User: The target is an AAA domain-containing protein from Halomonas, possibly just one domain of it, and the binder is a 68-residue minibinder.

Target sequence: MSVVIVYGEQGSGKSPLTESLTRLYRLANVVDEWDGKSPSVTDMGNLPGGCLVLTNAEVAVCQEHSTIYLHVEQAKALVAKVRSAA

Starting binder: SSEEEDVNAVSMILGFLQASGLEEAARAFKRLIRESGSPSEVARRFRRQFDESDPEELARAILRELRG

The predicted pose of the binder on its target:
Amino acid sequence: MSVVIVYGEQGSGKSPLTESLTRLYRLANVVDEWDGKSPSVTDMGNLPGGCLVLTNAEVAVCQEHSTIYLHVEQAKALVAKVRSAA
Amino acid sequence: SSEEEDVNAVSMILGFLQASGLEEAARAFKRLIRESGSPSEVARRFRRQFDESDPEELARAILRELRG
């Protein structure tokens, strides 16, 4: 029941990361173009198999332990690092 | 900011452990963050090891820290 939120401006390269991130985090669901409001983070966290969320909306990034927030550049770096370690 | 950088660091370390299949270390890292009251301090402690170590070495460092 993990929620991974990737945020960044439109056109910053979020969508091409979808396959890599769903595989890395074993996420069964994707919410693309999330508006920052609906569904709520709680609703997405209740989805079986977890959820990858892609948004260009302004996100209140916080350190709640059940949600992973990645700026798109950090998401790119993480994917690259995991591929190097494999 | 500093807060965004710290949240990103926590997310990067946790993501790396989970993506590497190191579930015990991922749970230990979450526990260290919860118990410390200072996620940024915990993230800074392991940031260098995250950058320099393979995932199993990072995991061992985290588990050692939890044990004391």

What is the site like?

Model: It combines target helix residues, including Y25, L78 and K81, with strand residues Y7 and I68 to H71 and a loop around Q63. It offers nonpolar side chains alongside backbone groups available for hydrogen bonds. All structures and outcomes here come from computed predictions, not measurements.

User: What happens with S11D and A19E in the binder's first helix?

Model: The pair is computed to be unfavorable, so the starting design remains the incumbent, the best so far. Both swaps add negative charge, but neither design is placed reliably on the target, so contacts cannot explain the result.

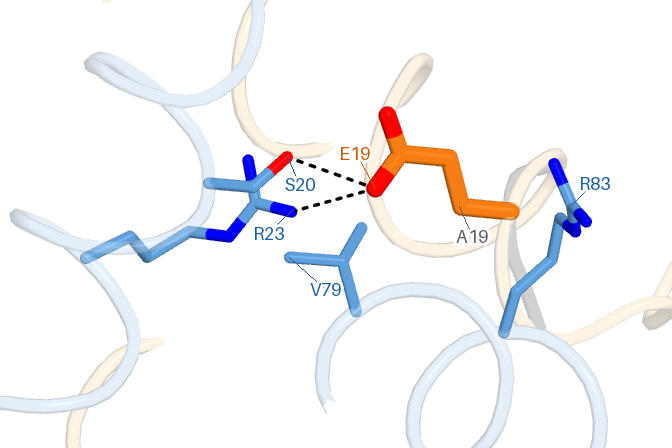
A19E near target S20, R23, V79 and R83, with the old binder overlaid on the new pose, the old side chain gray, the new orange and target residues blue. The close-ups each come from a single predicted structure, whose polar contacts are dashed; only those that persist from model to model count as bonds in the text.

User: And S11T alone?

Model: This mutant is also computed to be unfavorable and is dropped. Threonine keeps the hydroxyl and adds a methyl group, but where it sits against the target is uncertain.

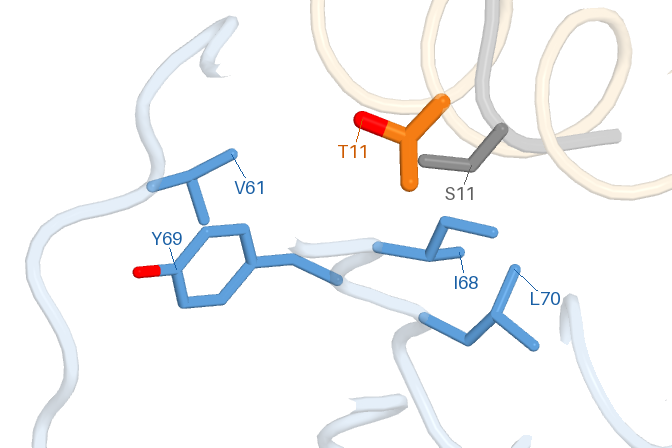
S11T with target V61, I68, Y69 and L70.

User: What about F16A, further along that helix?

Model: Removing the aromatic ring is computed to be unfavorable, so F16 stays. Without a dependable pose, no particular lost contact can be blamed.

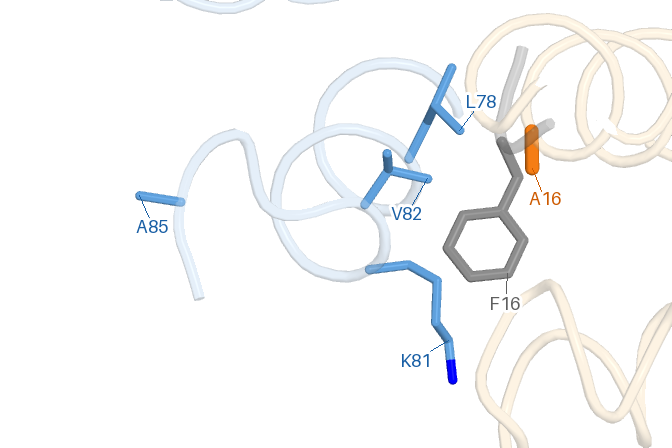
F16A with target L78, K81, V82 and A85.

User: How does P39R in the third helix fare?

Model: It is computed to be favorable and becomes the incumbent. The binder now has a credible pose, with its R39 resting against target Q63. A long, flexible side chain with hydrogen-bond donors plausibly suits this polar loop better than proline.

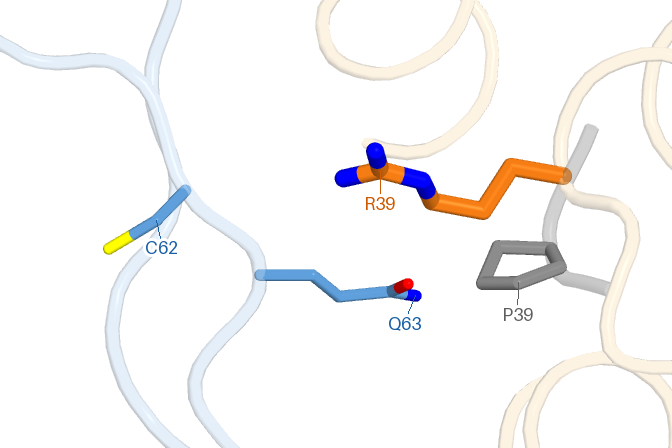
P39R with target C62 and Q63.

User: With R39 in place, what does S11V do?

Model: The swap is computed to be strongly unfavorable and is discarded. In the incumbent, binder S11 lies against target L70 and hydrogen-bonds to the backbone of Y69, while its own backbone bonds to target Y25. With valine the pose becomes uncertain, perhaps because a branched side chain crowds this spot, which would also fit the threonine result.

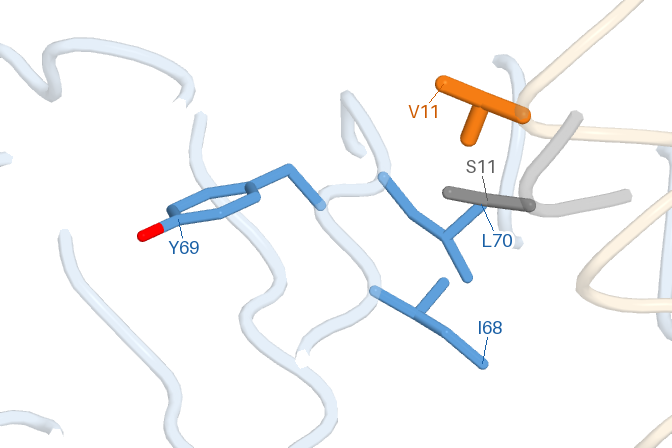
S11V with target I68, Y69 and L70.

User: And F50D, in the third helix?

Model: The computed effect is strongly unfavorable, so F50 is retained. That binder residue leans on target K81 and hydrogen-bonds to it through its backbone. Aspartate might seem a natural partner for lysine, yet the mutant has no reliable placement. The ring may be needed to cover lysine's hydrocarbon stem or to support the binder's fold.

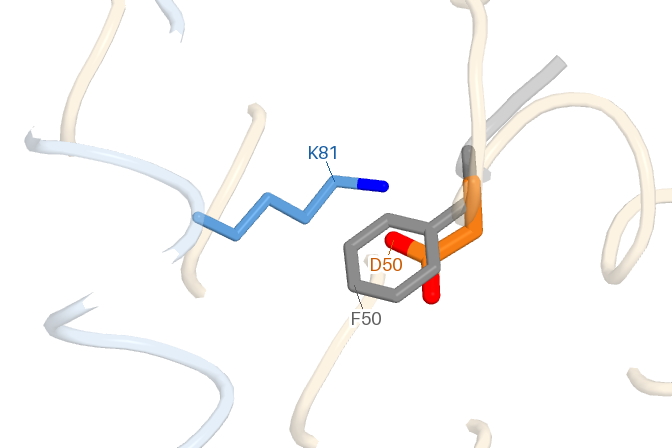
F50D with target K81.

User: What comes of N8E in the first helix?

Model: It too is computed to be strongly unfavorable, leaving the incumbent unchanged. Binder N8 hydrogen-bonds to target Y7 and the backbone of H71, and nestles against L70 and Q74. Glutamate leaves the pose unresolved, possibly because a longer, charged side chain fits poorly there.

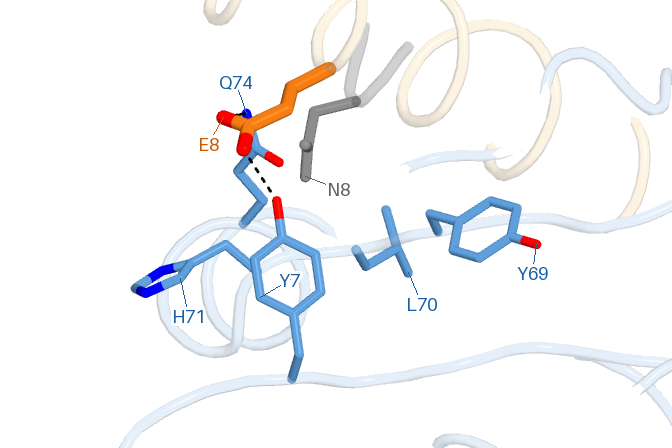
N8E with target Y7, Y69, L70, H71 and Q74.

User: What about S11G?

Model: This mutant is computed to be strongly favorable and takes over as the incumbent. Glycine keeps the backbone hydrogen bond to target Y25 but gives up serine's contacts with Y69 and L70. Elsewhere, binder M12 gains contact with target L70, and binder S53 loses its bond to target K81. Glycine usually costs helix stability, so the likely compensation is a closer fit of the helix against the target.

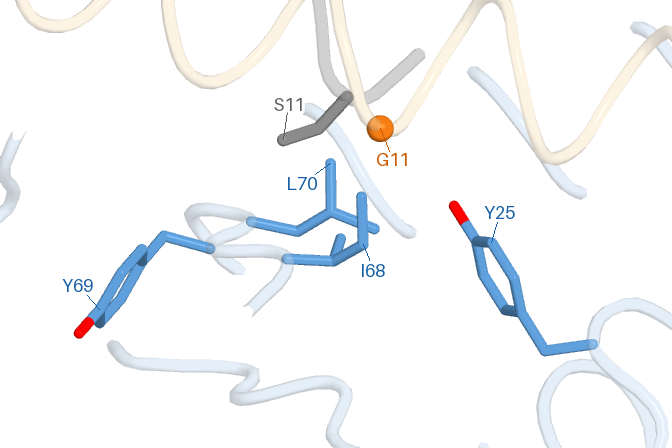
S11G with target Y25, I68, Y69 and L70.

User: How does N8G do on that background?

Model: It is computed to be about neutral and is not adopted. The hydrogen bonds to target Y7 and H71 disappear, and glycine only grazes Y69, L70 and Q74. Binder M12 and L14 also lose touch with target L70 and I68, respectively. The contacts do not explain why this costs so little, but the result suggests that glutamate's earlier penalty comes from what it introduces.

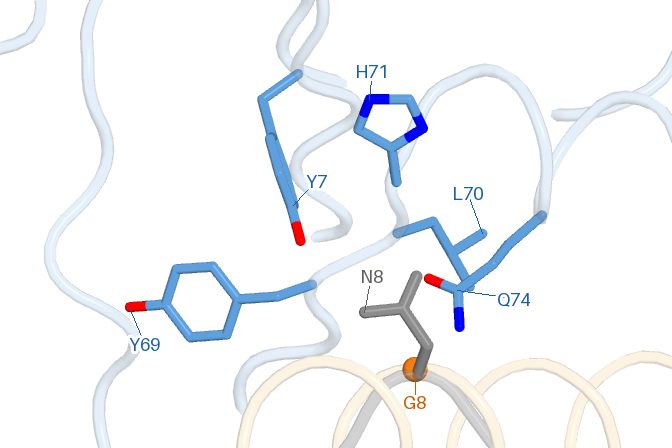
N8G with target Y7, Y69, L70, H71 and Q74.

User: And E23G in the second helix?

Model: The computed outcome is essentially unchanged, and the incumbent stands. Binder E23 forms a salt bridge with target R26, whereas glycine makes no lasting contact. The bridge apparently adds little, as is common when water competes for the charges.

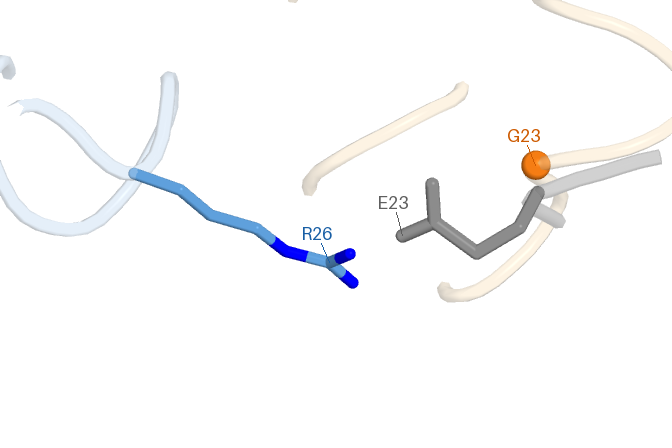
E23G with target R26.

User: What do E4L and G15M do together in the first helix?

Model: They are computed to be strongly unfavorable, and neither is kept. Binder L4 still touches target Y7 but lacks glutamate's hydrogen bond to it. Binder G15 only brushes target L24, Y25 and L78, while M15 presses against V4, Y25, I68, L70 and L78 and bonds through its backbone to Y25. Binder F16 and A19 gain contacts with target V82 and Y25, respectively. However, binder G11 loses its bond to Y25, and binder R39 lets go of target Q63 and T67. The added bulk may shift the binder, though this mutant cannot separate the swaps.

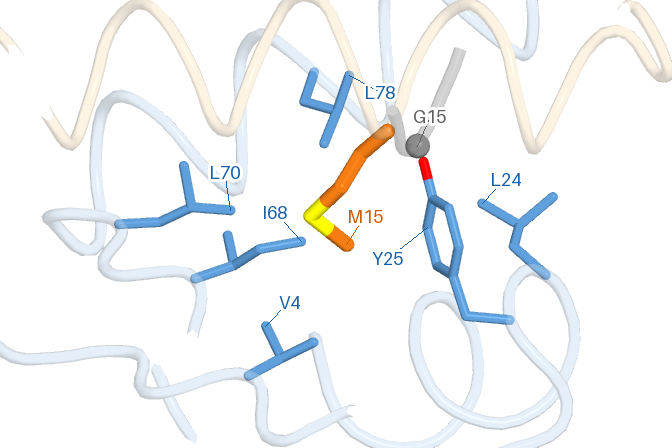
G15M with target V4, L24, Y25, I68, L70 and L78.

User: What about M12Y with R39S?

Model: That combination is computed to be strongly unfavorable and is set aside. Binder M12 lies across target L70, Q74, A77 and L78; tyrosine keeps A77 and L78 but trades the others for K81. Binder R39 contacts target Q63 and H65 and bonds to the backbone of E64, H65 and T67, whereas serine scarcely reaches Q63. Binder V7 picks up target C62 and Q63, and binder F50 loses its bond to K81. Either the rigid ring or the shortened reach to the loop could be responsible.

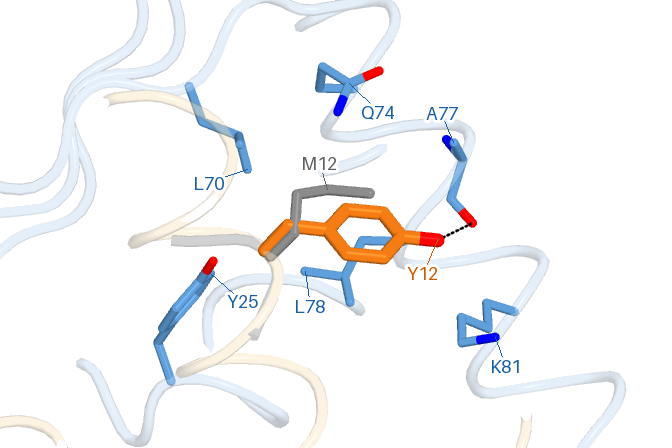
M12Y with target Y25, L70, Q74, A77, L78 and K81.

User: And G15M by itself?

Model: Alone it is computed to be unfavorable, so G15 remains. Methionine replaces glycine's faint contacts with packing against target V4, Y25, I68 and L78 and a backbone bond to Y25. Binder F16 and A19 make the same gains as before, and binder G11 again loses its bond to Y25. Extra nonpolar contact seems not to repay disturbing the helix's seating. The larger penalty with E4L suggests that swap adds harm of its own in the pair.

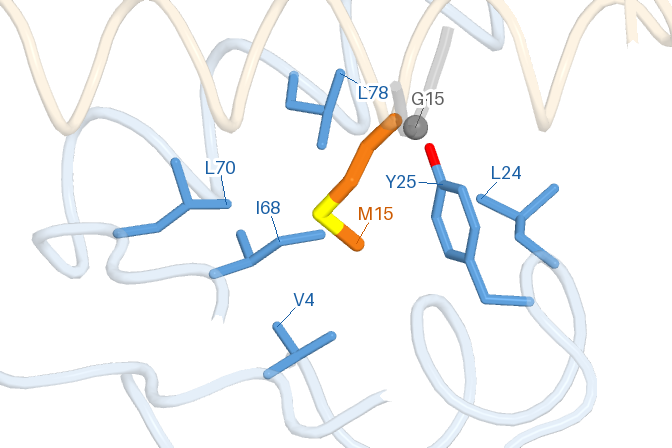
G15M with target V4, L24, Y25, I68, L70 and L78.

User: How do Q18K and R39K fare?

Model: Together they are computed to be favorable, and both enter the incumbent. In the first helix, binder Q18's backbone bond to target R26 gives way to K18 lying against target Y25. Binder K39 bonds to the target backbone at C62, E64 and T67, where arginine uses E64, H65 and T67. It also runs along Q63 to H65 and bonds to Q63 through its own backbone. Binder S40 gains a backbone bond to target Q63, and binder S53 regains target K81. Lysine's compact ammonium group may suit the loop's carbonyls, but neither swap can be credited alone.

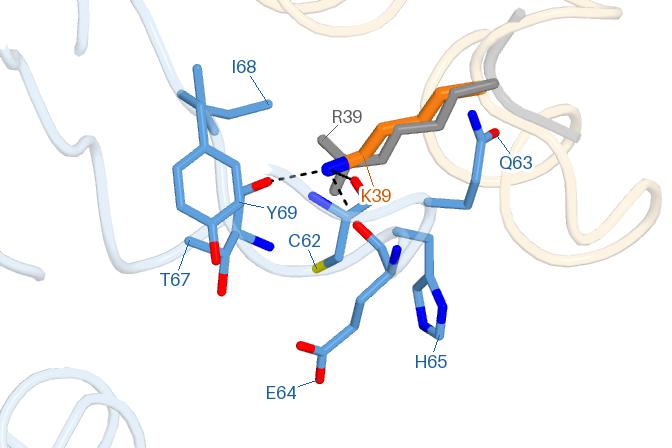
R39K with target C62, Q63, E64, H65, T67, I68 and Y69.

User: What happens with F16L and K39E?

Model: The mutant is computed to be strongly unfavorable and is not carried forward. In the incumbent, binder F16 rests on target K81 and A85 while K39 holds the loop; after the swaps, no trustworthy pose emerges. Glutamate cannot donate hydrogen bonds to backbone carbonyls, a plausible cause, although losing the ring may also matter.

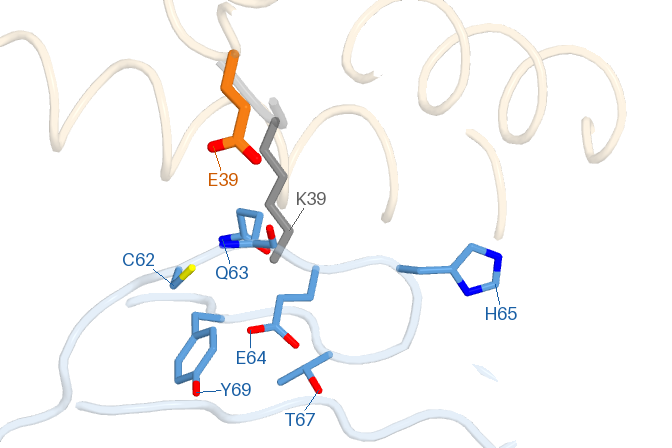
K39E with target C62, Q63, E64, H65, T67 and Y69.

User: And V10I with A19L, both in the first helix?

Model: Enlarging both is computed to be strongly unfavorable, so the incumbent holds. Binder V10 only skims target I68, and binder A19 fits against target L24 and V82. The mutant cannot be placed with confidence. Crowding is a reasonable guess, but it could arise at either position.

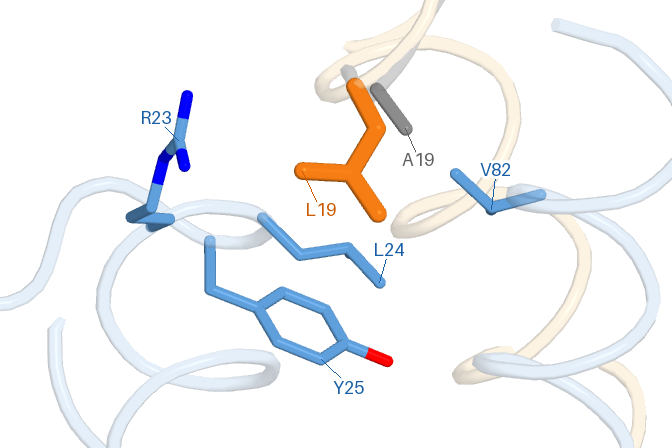
A19L, with the mutant overlaid on the earlier design's pose, near target R23, L24, Y25 and V82.

User: Which design is best overall?

Model: It carries S11G, Q18K and P39K, the last by way of arginine. Compared with the start, it is computed to be strongly favorable, and its predicted interface is confident.

Final binder: SSEEEDVNAVGMILGFLKASGLEEAARAFKRLIRESGSKSEVARRFRRQFDESDPEELARAILRELRG

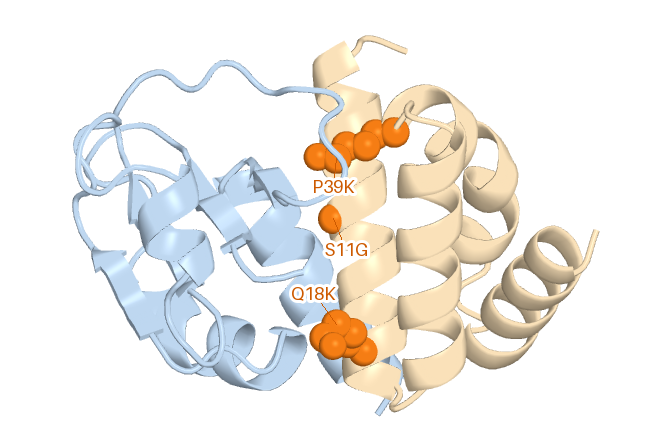
The final complex, with the target pale blue, the binder pale orange and side chains that differ from the start as orange spheres.

User: What does this target want from a binder?

Model: The predictions favor a first helix lying close to target Y25, L70 and L78, with glycine at binder positions 11 and 15. Around them, binder M12, F16 and A19 supply nonpolar contact, while E4 and N8 hydrogen-bond to target Y7, though N8 can give way to glycine. They also favor a long, positive side chain at binder position 39 to meet the backbone of the target's C62 to T67 loop, best seen as K39 together with K18, and phenylalanine at binder position 50 against target K81. The salt bridge from binder E23 appears dispensable.

On the binder, the predictions argue against branching at 11, methionine at 15, alanine at 16 and acidic residues at 8 or 50. From paired swaps only, they also caution against leucine at 4, tyrosine at 12, larger residues at 10 and 19, and a short or acidic side chain at 39.